Target (gamma-butyrobetaine hydroxylase-like N-terminal domain-containing protein): MKPPRELRVSSDRSDMIVSFPEQEPVALSAEFLRVVSPSAEVQGHSPDQRITVPGKRRVTIARVEPVGNYAVRIVFSDGHQSGIYTWVYLHELVTKKDEKWQGYLDELKEKGLSRGD

Starting nanobody: QVQLQESGGGLVQPGGSLRLSCAASGFTFYDYAMSWVRQAPGEGREWVSDQSYSGILTAYADSVKGRFTIARDNVKNTLYLLMDSLKSDDTAVYYCARLPGNVVQPGKTNYEHWGQGTQVTVSS

The site on the target consists mainly of a strand running from R5 to V9, the loop that follows it, and a neighbouring patch that includes V64, P66 and V72. The nanobody's CDR3 lies along that strand, with N102 and V104 making backbone hydrogen bonds to it, while V103, Q105 and P106 pack against the surrounding surface. From CDR1 and CDR2, D31 and D50 form salt bridges with target R5 and R8 respectively, and binder Y53 and L57 rest against the same arginines.

All mutations are in the nanobody, and numbering is sequential along each chain, without an antibody scheme. The structures and outcomes described here are computed, not measured, and real binding may differ.

## Mutant 1: V103I

V103I, in CDR3, gives stronger predicted binding than the starting design. Valine packs against target L7 and V64, whereas isoleucine keeps V64 and trades L7 for P66 and V72. Its extra carbon probably reaches further across this hydrophobic patch while preserving the branched shape that suits an extended backbone. The mutation is carried forward.

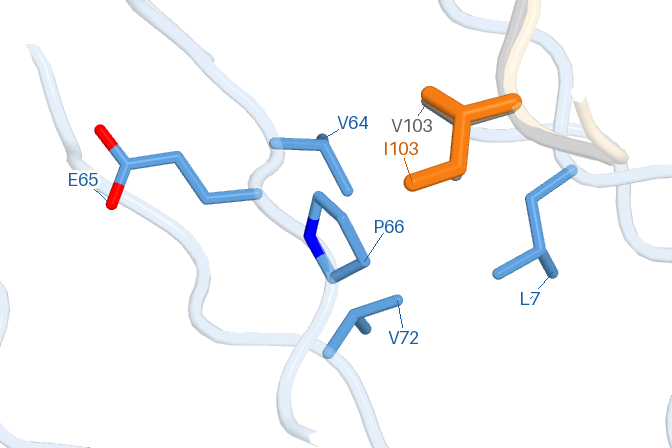
V103I beside target L7, V64, P66 and V72, with the old side chain gray, the new one orange and target residues blue. Here and below, any dashes link polar atoms that lie close in one sampled model; the description keeps to bonds found in a majority of the models.

## Mutant 2: Q105V

With Q105V, predicted affinity is much lower than for the best design so far. This CDR3 glutamine lies against target V9 and V64 and hydrogen-bonds to the V64 backbone. Valine is shorter and has no polar group to make that bond, which may be why the mutant cannot be placed reliably on the target. Q105 stays.

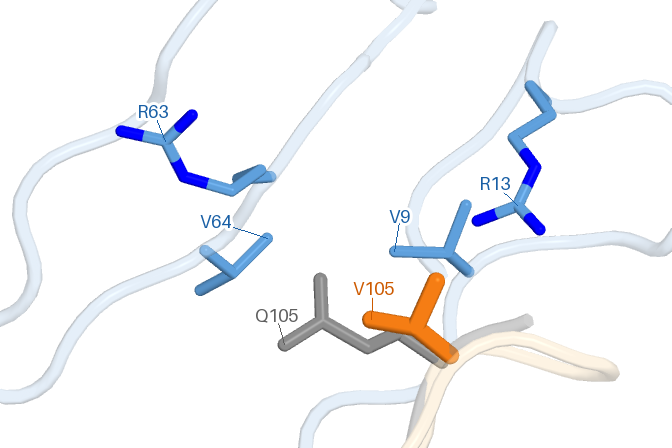
Q105V with target V9, R13, R63 and V64.

## Mutant 3: V104A

The modelled interaction gets much weaker with V104A. Valine pairs its backbone with target L7 and V9 and sets its side chain against E6 and R8; with alanine, no dependable binding mode emerges. Alanine offers less packing surface and favors strands less, so it may support the pairing poorly. Valine is retained.

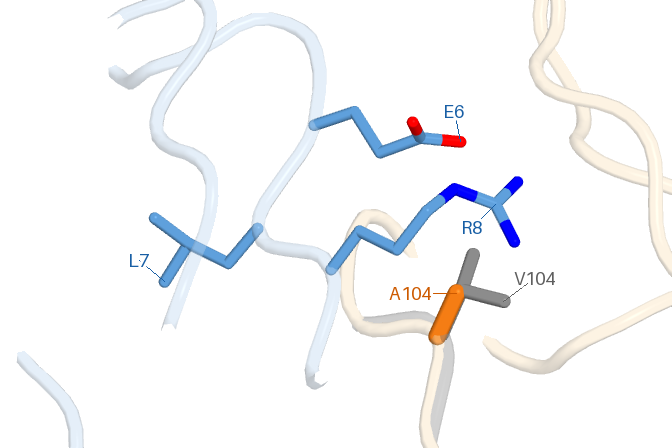
V104A next to target E6, L7 and R8.

## Mutant 4: A59F

A59F, in CDR2, makes predicted binding far weaker. Alanine only grazes target R8, and the phenylalanine mutant has no well-defined position on the target. A large ring may crowd the area where binder D50 and L57 meet that arginine. The mutation is dropped.

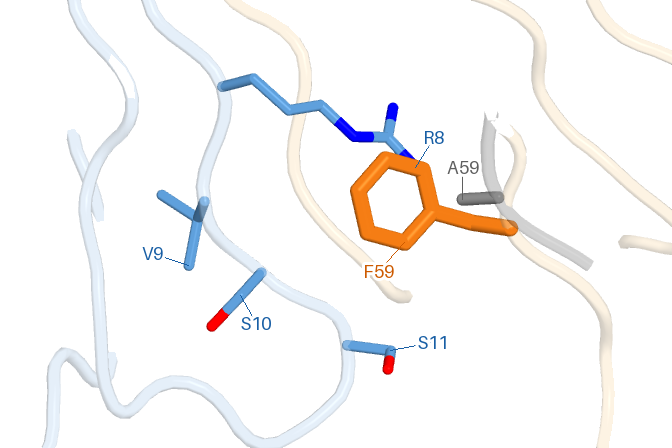
A59F near target R8, V9, S10 and S11.

## Mutant 5: V104L

Predicted affinity is lower with V104L, which is set aside. Leucine preserves the backbone pairing and the packing against target E6 and R8. Elsewhere, binder L57 even gains a backbone hydrogen bond to target R8, and binder Q105 reaches target R63. The contacts do not explain the loss, though leucine's weaker preference for strands may contribute.

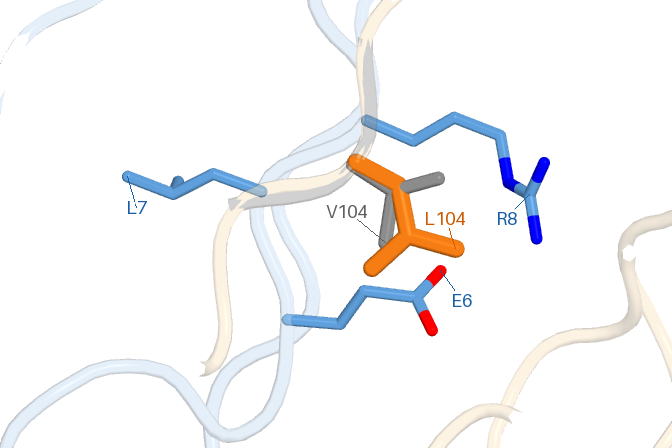
V104L alongside target E6, L7 and R8.

## Mutant 6: Y53N

Y53N, in CDR2, weakens the modelled interaction. In the best design so far, the tyrosine lies against target R5 and E6. Asparagine makes no lasting contact, and the nanobody sits differently on the target. The broad ring probably helps to orient the binder, and it is kept.

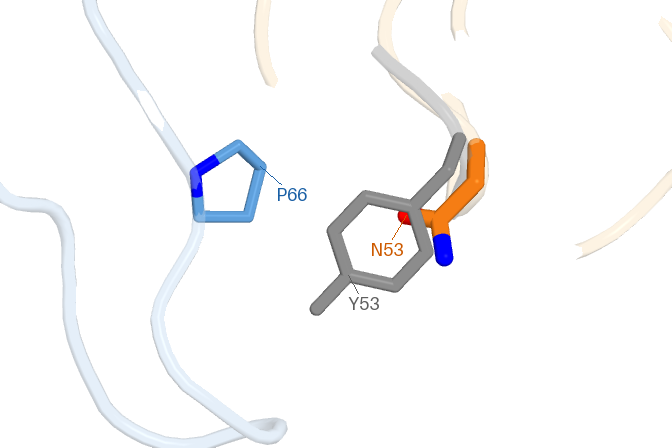
Y53N near target P66, with the old binder superimposed on the new pose.

## Mutant 7: P106D

Predicted binding is much weaker after P106D. This CDR3 proline nestles against target V9, S11 and R13, and its backbone accepts a hydrogen bond from R13. Aspartate might seem a natural partner for that arginine, yet the resulting complex is too uncertain to interpret. Its charge apparently cannot replace proline's shape and rigidity, and the mutation is discarded.

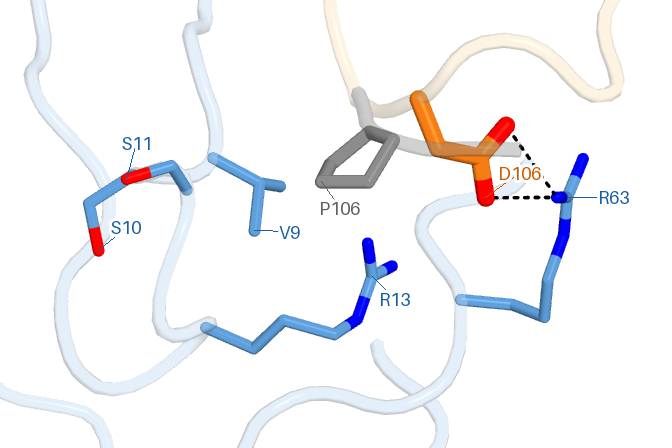
P106D with target V9, S10, S11, R13 and R63.

## Mutant 8: P106M

P106M sharply lowers predicted affinity. Methionine could in principle supply nonpolar packing where proline meets target V9, S11 and R13, but no reliable arrangement results. Taken with P106D, this suggests that the compact ring and constrained backbone matter more than hydrophobicity alone. Proline remains.

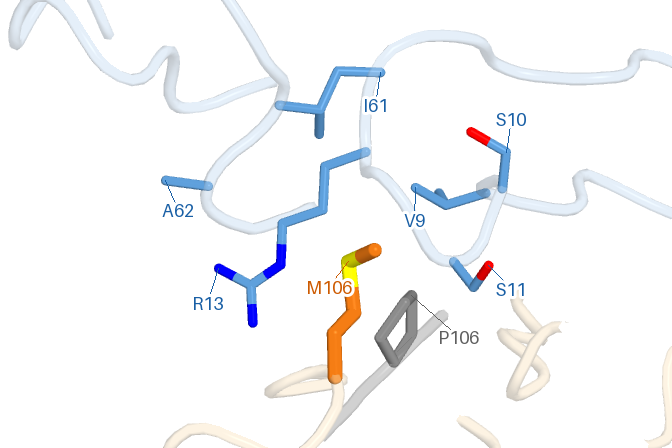
P106M among target V9, S11, R13, I61 and A62.

## Mutant 9: V104W

With V104W, the modelled interaction becomes far weaker. Valine's fit against target E6 and R8 gives way to an ill-defined complex. Tryptophan is probably too bulky to sit there while the backbones stay close enough to pair, and it is not adopted.

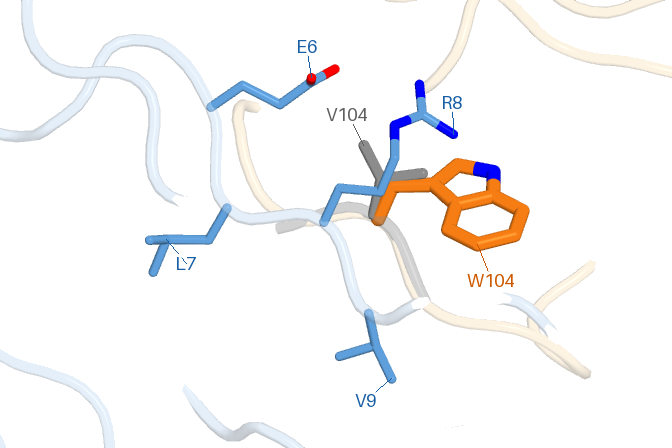
V104W beside target E6, L7, R8 and V9.

## Mutant 10: N102P

N102P, in CDR3, leaves predicted binding much weaker. Asparagine hydrogen-bonds to the backbone of target P4 and pairs its own backbone with target L7. Proline lacks both the side-chain amide and a backbone NH, and it may distort the loop. Either effect could explain why the mutant's placement is uncertain. N102 is retained.

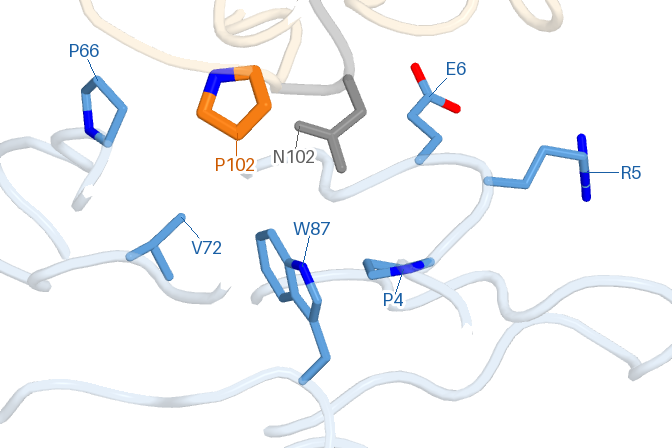
N102P with target P4, R5, E6, P66, V72 and W87.

## Mutant 11: L99I

Predicted affinity is much higher with L99I, which joins V103I in the best design so far. Neither leucine nor isoleucine makes sustained contact with the target from this CDR3 position, but the interface adjusts elsewhere. The backbones of binder Y53 and L57 gain hydrogen bonds to target E6 and R8 respectively, and binder N102 switches its bond from the backbone of target P4 to that of R5. Meanwhile, L57 loses its packing against target I17, and binder I103 loses target V72. The benefit is probably indirect, perhaps arising from the way isoleucine supports the loop.

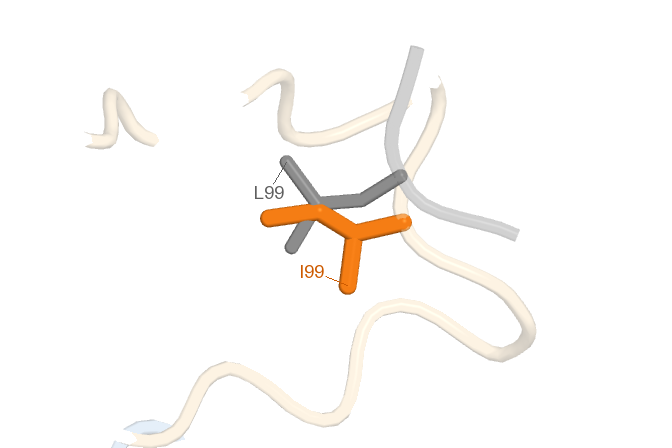
L99I, with no target residue near enough to be drawn.

## Mutant 12: Y53D

Y53D greatly weakens the modelled interaction and is not kept. Tyrosine's contacts with target R5 and E6 vanish as the nanobody adopts a different pose. There, aspartate forms salt bridges with target R63 and R73 and a backbone hydrogen bond to E65, whose negative charge lies close to its own. As with Y53N, losing the ring seems to unseat the binder, and the new salt bridges do not compensate.

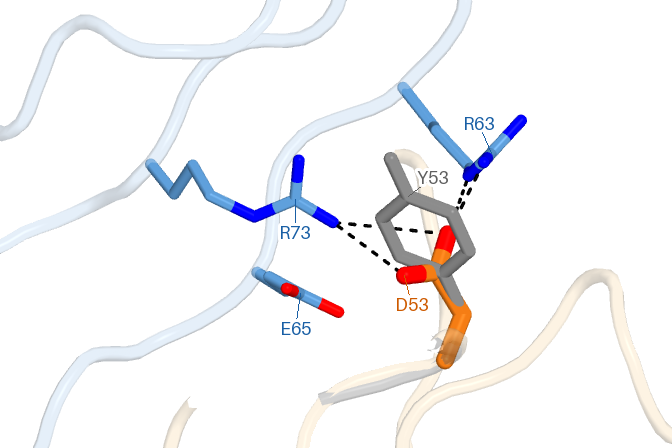
Y53D with target R63, E65 and R73, the old binder overlaid on the new pose.

## Mutant 13: Y30N

Y30N, in CDR1, strengthens predicted binding and is carried forward. Tyrosine and asparagine both merely brush target R5. A smaller polar residue is favored at this edge of the interface, but the contacts do not reveal why.

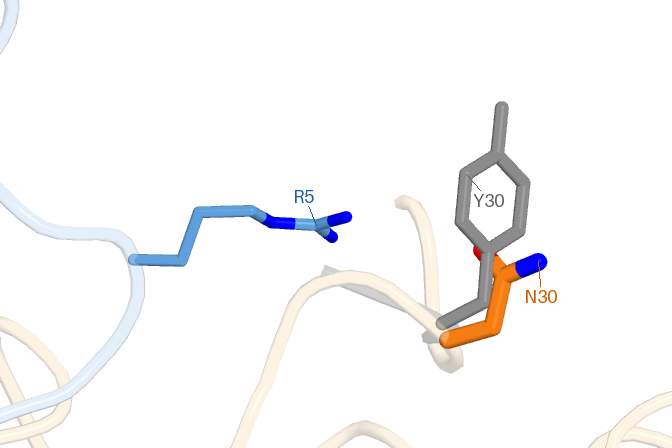
Y30N near target R5.

## Mutant 14: V104D

For V104D, predicted affinity is far lower than for the best design so far. Valine sits against target E6 and R8, whereas the aspartate mutant finds no convincing placement. Aspartate is a poor strand former, and repulsion from E6 may offset any attraction to R8. Valine stays.

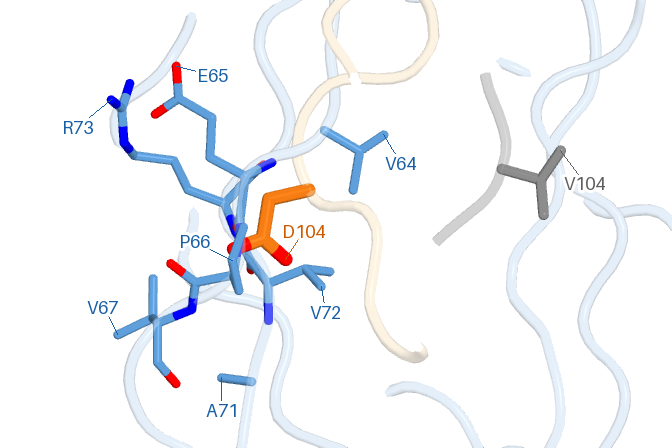
V104D overlaid on the earlier design's pose, with target V64, E65, P66, V72 and R73.

## Mutant 15: N102Y

The modelled interaction gets weaker with N102Y. Tyrosine keeps the backbone pairing with target L7 and packs against L7 and W87, but gives up asparagine's hydrogen bond to the R5 backbone and its contact with E6. Binder N30 gains a backbone hydrogen bond to target R5, and binder L57 gains packing against target I17 and P25. However, binder Y53 and L57 lose their backbone bonds to target E6 and R8. The added contacts apparently do not repay those lost, so asparagine is kept.

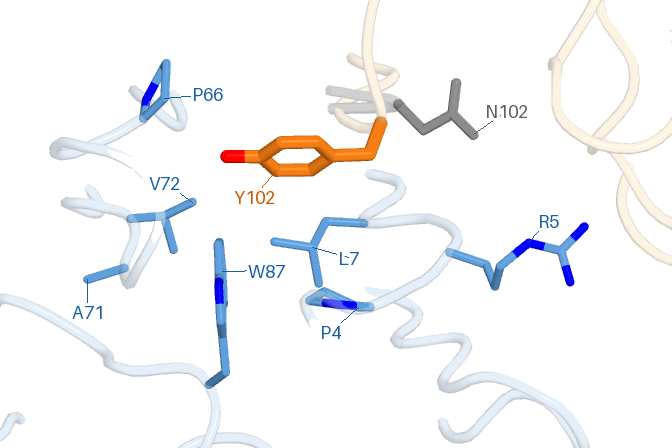
N102Y among target P4, R5, L7, V72 and W87.

## What this target wants from a binder

The best design overall combines Y30N, L99I and V103I. Its predicted binding is much stronger than that of the starting nanobody, and its interface is modelled with confidence.

Final nanobody: QVQLQESGGGLVQPGGSLRLSCAASGFTFNDYAMSWVRQAPGEGREWVSDQSYSGILTAYADSVKGRFTIARDNVKNTLYLLMDSLKSDDTAVYYCARIPGNIVQPGKTNYEHWGQGTQVTVSS

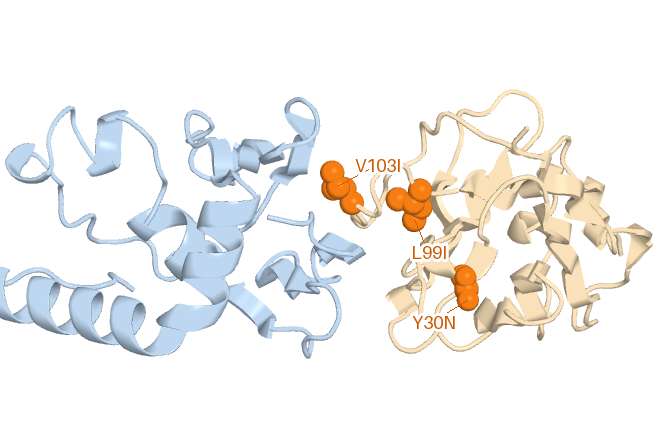
The whole final complex, with the target pale blue, the binder pale orange and the side chains changed by Y30N, L99I and V103I as orange spheres.

The predictions favor a CDR3 that pairs with the target's strand at L7 and V9, with binder positions 102 to 106 carrying the core of the interface. Position 104 suits valine, which is compact, nonpolar and branched near the backbone, over smaller, larger or acidic alternatives. Positions 102 and 105 suit amides that hydrogen-bond to the target's backbone. Isoleucine at 103 covers target V64 and P66, and proline at 106 fits against the loop beyond the strand.

Around this core, the favored design keeps a tyrosine ring at binder position 53 against target R5 and E6. Binder D31 and D50 pair with target R5 and R8, although no mutant tests them. Isoleucine at 99 and asparagine at 30 are preferred despite little or no direct contact.

The predictions argue against a bulky ring at binder position 59, a small polar or acidic residue at 53, and proline or tyrosine at 102. They also disfavor trading the amide at 105 or the ring at 106 for a simple hydrophobic side chain.